Interviewer: The target is the Hypervirulence associated protein TUDOR domain-containing protein from Acetobacteraceae, possibly a single domain of it: MPSQTFQIGDIVSWNSEAGYVSGRIRAIHTEPFLVNGYQHHATSEHPQYEIESLKTSHIAFHKGTALTLVE

The starting binder is a nanobody, numbered sequentially rather than by an antibody scheme: QLQLQESGPGLVKPSETLSLTCTVSGGSVSAGDSLWGWIRQPPGKGLEWIGHIIHVELAFYNPSLENRVTISVDTSKNQFSLKLSSVTAADTAVYYCARGRLIPGRRAEMDVRGQGTLVTVSS

This is the structural model for those sequences.
């Protein structure tokens, strides 16, 4: 079954090392990109989401299969 | 097994605050993979989402009610609550508390619901 797609501005939650956290999607990557020297292999069919944590403002990057749409 | 039970007054006067509590048993209101919400059904109408809360303190509300609604959690009692201020007859409805789970790759949806409690707004 196809997973949920997400939009800029969506509030999502994921299970981090510190437990479940939430953030707002601020960008959607559909082409390869670099984060701190590591290449992320986003495509249009398998995008990666750039997320600002609501609590800490830390920036995280996740595939849609790791995220739950909260709002 | 998780169970939810609404409690609170069944009759509220116009302009006052509607206050309901949901008691959670068989689970924890502070569970990180859960969100806790309120929905209502006015007589003869469909279900209306009021709001939900996650991580104990992060709440989201229906925009039509946002300026009148507060949802909060009491972890010591394993409860969460609804306060809806400045009520009118339009707020008469059956109110349900509910739990949803965070499922990766999905939209969070309510999967457990209380039996509901009728709240009538009347003089």

Where does it sit?

Designer: Its CDR3 loop runs along target residues A66 to L69, largely through backbone hydrogen bonds. CDR2 meets target I11, Y20 to S22, L54, V70 and E71, while CDR1 touches target Y20. Every structure and binding verdict here is computed from a model, not measured.

Interviewer: Binder R107, in CDR3, rests against target L69. Does R107K improve binding?

Designer: No, predicted binding is on a par, so the parent sequence, our best so far, stays. Lysine keeps the contact, probably because it offers a similar hydrocarbon stem.

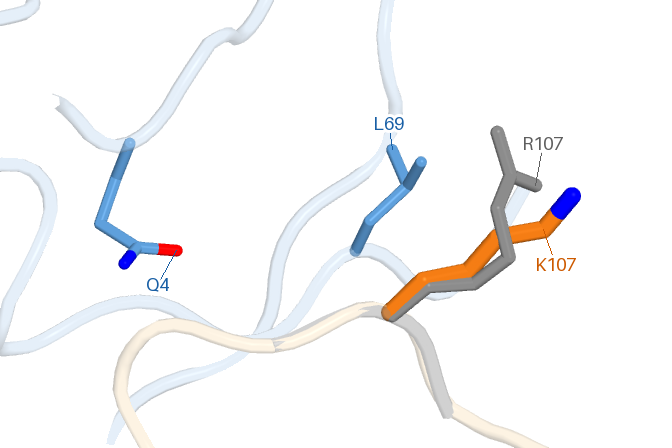
R107K near target Q4 and L69, with the old side chain gray, the new one orange and target residues blue. Here and below, any dashes link polar atoms that lie close in one sampled model; the discussion ignores those that don't recur across predictions.

Interviewer: Suppose P104L replaces the CDR3 proline touching target A66. Is this a poorer binder?

Designer: Yes, a far poorer one in the prediction, with no reliable placement on the target. Proline restricts the backbone, so it may hold the loop in shape.

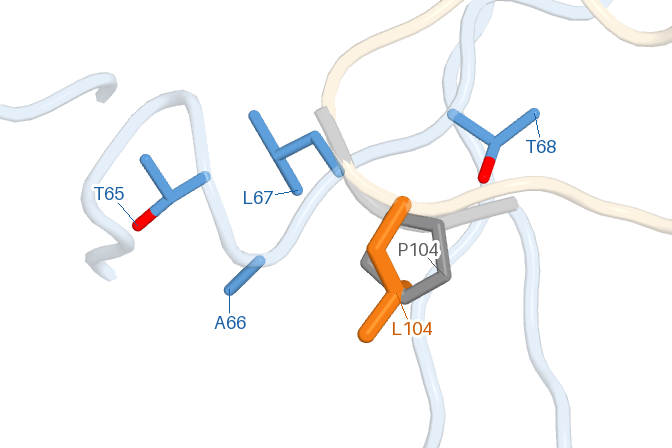
P104L beside target T65, A66, L67 and T68.

Interviewer: In CDR2, H55 lies against target Y20 and V21 and hydrogen-bonds to target S22. Does the H55Y mutant bind more tightly or more loosely?

Designer: Much more loosely, by the prediction, and no clear binding mode emerges. Tyrosine may be too long to reproduce histidine's hydrogen bond.

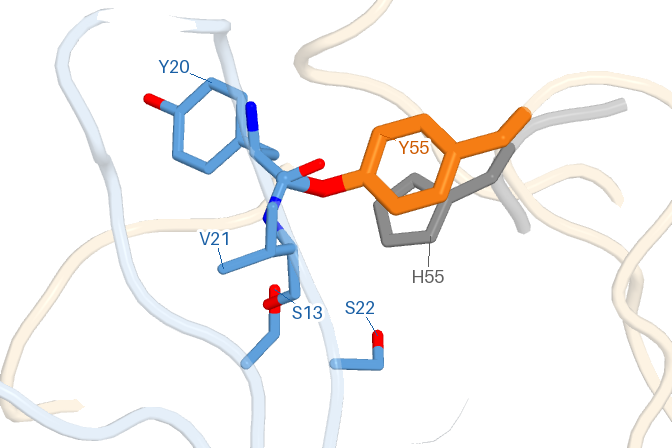
H55Y with target S13, Y20, V21 and S22.

Interviewer: Binder R106 pairs its backbone with that of target L69. Characterise the effect of R106W.

Designer: Strongly unfavourable: predicted binding suffers, and the docking becomes uncertain. Tryptophan has the same backbone groups, so its bulky double ring may be the difficulty.

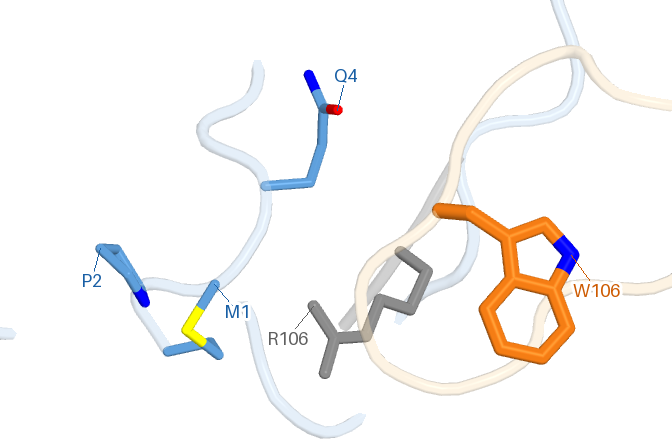
R106W overlaid on the parent's pose, near target M1, P2 and Q4.

Interviewer: The backbone of I103, in CDR3, hydrogen-bonds to target T68. Is I103K beneficial, detrimental or neutral?

Designer: Beneficial in the model, and this becomes the parent sequence. The bond persists, while target V70 gains a contact with binder L35 and loses those with binder I54 and F60. These shifts don't clearly explain the gain.

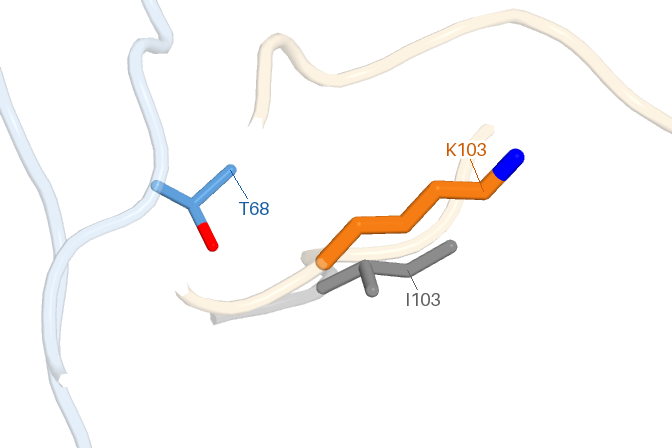
I103K beside target T68.

Interviewer: In CDR1, D33 leans on target Y20. Does D33T retain, exceed or fall short of the parent's binding?

Designer: It is predicted to retain it, and is not carried forward. Threonine touches the same tyrosine, suggesting that this contact needs no negative charge.

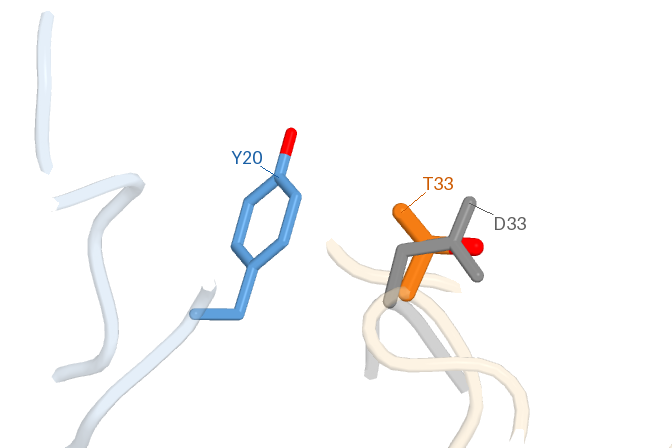
D33T beside target Y20.

Interviewer: E57, in CDR2, has no lasting contact with the target. Does E57W improve binding?

Designer: Yes, predicted binding improves, and the substitution joins I103K in the parent sequence. Tryptophan reaches target L54 and K55, and binder H55 adds a hydrogen bond to the backbone of target S22. The broad ring plausibly covers the leucine and the lysine's hydrocarbon stem, a surface ill suited to glutamate.

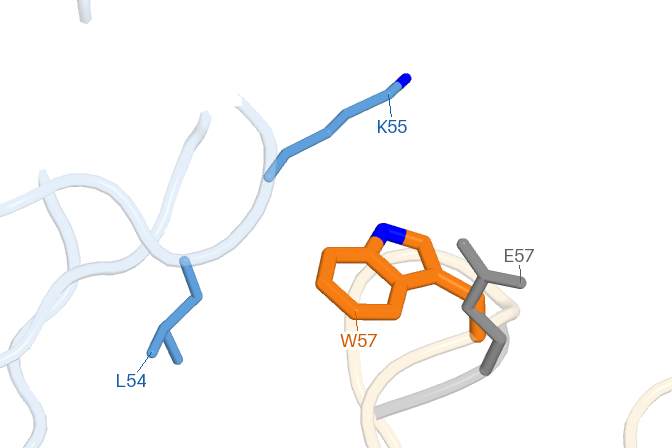
E57W with target L54 and K55.

Interviewer: Suppose W57E and K103I undo both substitutions, while F60L replaces the CDR2 ring touching target I11 and E71. Is the binder poorer?

Designer: Yes, it is predicted to be far poorer. Position 57 lets go of target L54 and K55, and binder H55 loses its extra bond. Binder L60 touches target V70 and E71, and binder I54 regains target V70. The reversions could account for the drop, so leucine's own effect is unclear.

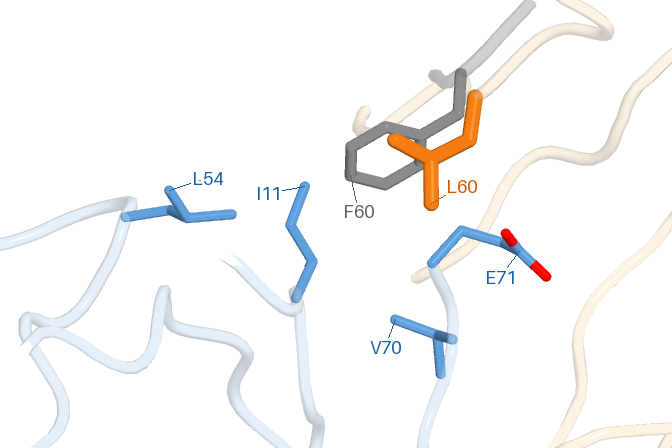
F60L among target I11, L54, V70 and E71.

Interviewer: Take F60Y, G105I and R107N together. Binder G105 makes backbone bonds with target Q4 and L67, binder F60 touches target I11 and E71, and binder R107 touches target L69. Tighter or looser?

Designer: Far looser, the model suggests, with no dependable complex. A branched side chain may not fit where glycine brings the backbones close, but any of the three could contribute.

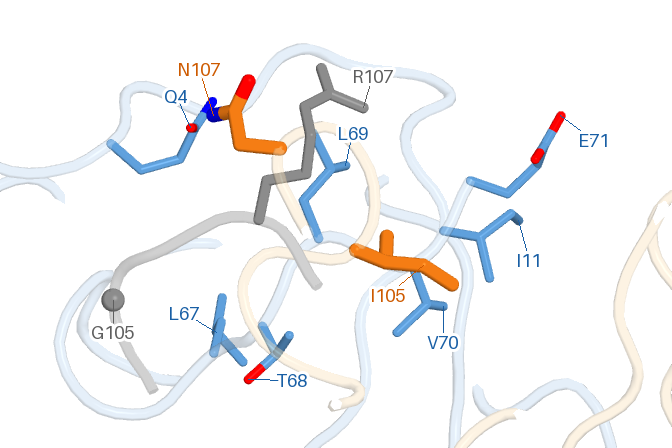
G105I and R107N overlaid on the parent's pose, with target Q4, I11 and L67 to E71.

Interviewer: What is the effect of P104L, G105Q and A108V? The proline meets target A66, the glycine bonds to target Q4 and L67, and the alanine pairs backbones with target L69.

Designer: Very unfavourable for predicted binding, and the nanobody finds no convincing position. P104L does that alone, so this says little about the other two.

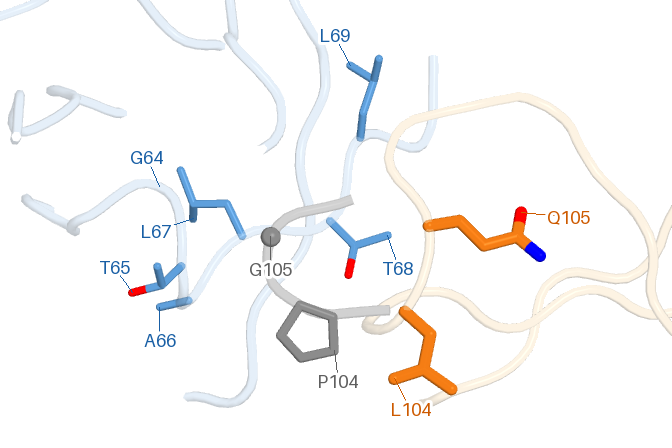
G105Q and P104L overlaid on the parent's pose, along target G64 to L69.

Interviewer: A108G removes the methyl group from that alanine bonded to target L69. Beneficial, detrimental or neutral?

Designer: Detrimental in the prediction, though less severely. The backbone bond survives, so lost contacts don't explain it. Glycine's flexibility may make the loop costlier to hold in place.

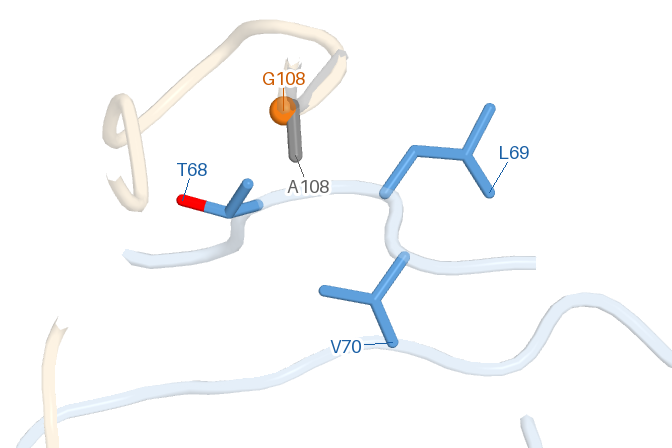
A108G near target T68, L69 and V70.

Interviewer: Binder G32 only grazes target Y20, while binder R106 and R107 engage target L69. Does the mutant with G32E, R106S and R107M retain, exceed or fall short of the parent's binding?

Designer: Its computed binding falls far short, with no trustworthy arrangement to inspect. Removing two positive charges and adding a negative one may matter, as may replacing a glycine, but the causes can't be separated.

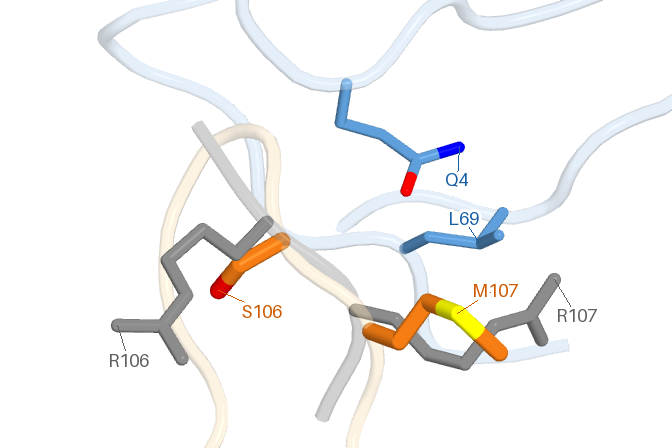
R106S and R107M overlaid on the parent's pose, near target Q4 and L69.

Interviewer: Binder D33 touches target Y20, binder G100 makes no consistent contact, and binder L102 nestles against target S13, Y20 and T68. Do D33G, G100K and L102R together improve binding?

Designer: No, predicted binding declines sharply. In the binder, G33 only brushes target Y20, K100 finds no steady partner, and R102 keeps target Y20 and T68 but loses target S13. Binder P104 also leaves target A66, although binder H55 gains a bond to the backbone of target Y20. Poorer packing around that tyrosine is one plausible cause.

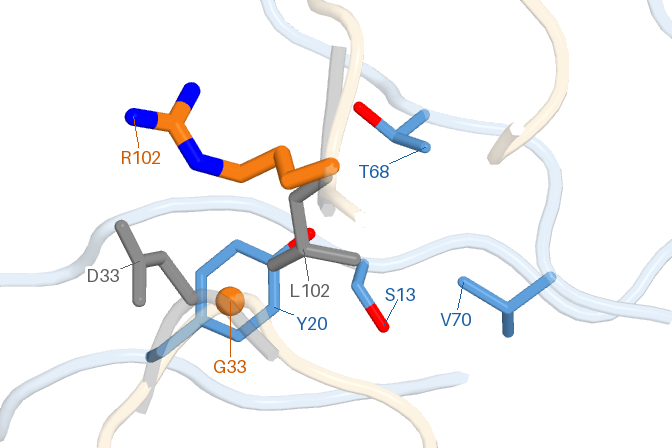
L102R and D33G with target S13, Y20, T68 and V70.

Interviewer: Suppose P104G replaces the proline against target A66. Is that a poorer binder?

Designer: Yes, much poorer as modelled, with no settled docking. Both a larger and a smaller residue fare badly, which points to a need for proline's ring and its constraint on the loop.

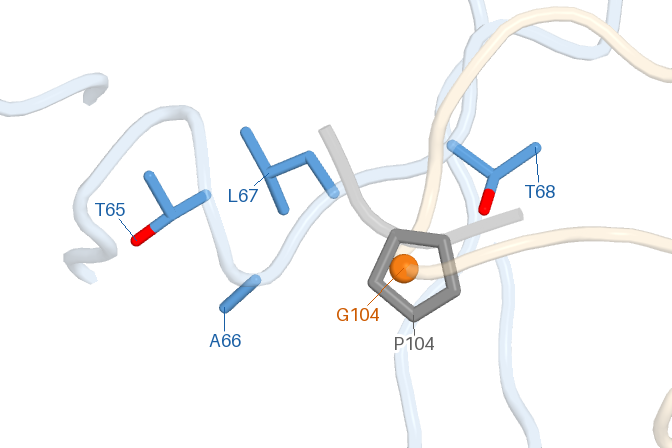
P104G overlaid on the parent's pose, beside target T65 to T68.

Interviewer: Consider F60L, R106Y and E109G. Binder F60 contacts target I11 and E71, binder R106 bonds to target L69, and E109, in CDR3, has no regular target partner. Is binding tighter or looser?

Designer: It is predicted to be tighter, and all three enter the parent sequence. Binder L60 touches target I11, V70 and E71, and binder Y106 keeps the backbone bond while reaching target S3. Binder G109 makes no steady contact, and binder H55 loses its bond to the backbone of target S22. The added packing may help, with tyrosine perhaps fitting where the larger tryptophan does not, but no single substitution can take the credit.

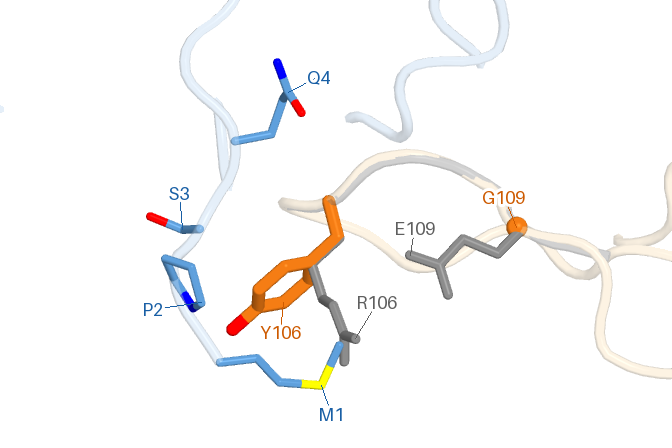
R106Y and E109G with target M1, P2, S3 and Q4.

Interviewer: Characterise L102R alone, at the leucine lying against target S13, Y20 and T68.

Designer: Highly unfavourable: expected binding suffers, and the model cannot place the binder with confidence. This patch probably suits a compact hydrophobic side chain better than a long, charged one.

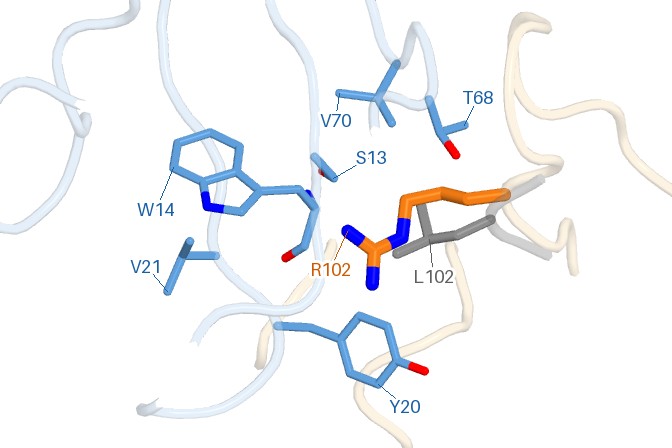
L102R overlaid on the parent's pose, among target S13, W14, Y20, V21, T68 and V70.

Interviewer: Which design is best overall?

Designer: The one carrying E57W, F60L, I103K, R106Y and E109G. It is predicted to bind far better than the start, with moderate confidence in its interface. Its sequence is: QLQLQESGPGLVKPSETLSLTCTVSGGSVSAGDSLWGWIRQPPGKGLEWIGHIIHVWLALYNPSLENRVTISVDTSKNQFSLKLSSVTAADTAVYYCARGRLKPGYRAGMDVRGQGTLVTVSS

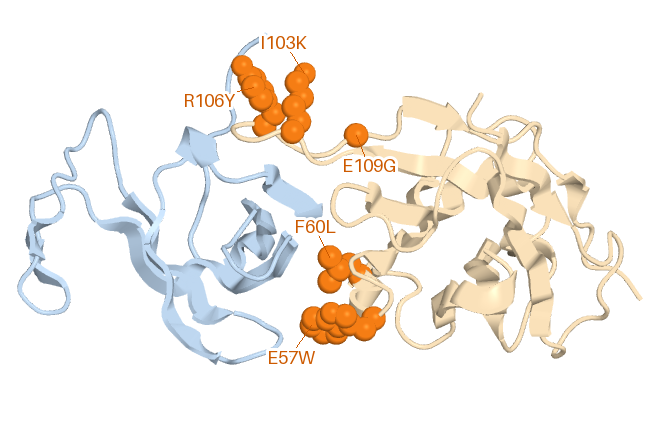
The final complex, with the target pale blue, the binder pale orange and side chains that differ from the start as orange spheres.

Interviewer: What does this target want from a binder?

Designer: The predictions favour a CDR3 whose backbone, at 103, 105, 106 and 108, bonds to target Q4 and L67 to L69. They prefer hydrophobic leucine at 102, lysine over isoleucine at 103, proline at 104 and alanine over glycine at 108. Glycine at 105 seems worth keeping, though it is never changed alone. Arginine or lysine serves at 107, and aspartate or threonine at 33.

In CDR2, they favour histidine at 55 against target Y20 to S22, and a broad aromatic, tryptophan, at 57 over target L54 and K55. Binder L35, H52 and I54 meet target V70, and binder L58 meets target L54, though none is varied. Binder L60, Y106 and G109 are supported only as a set. The predictions argue against tyrosine at 55, arginine at 102, tryptophan at 106, and loosening the loop at 104 or 108.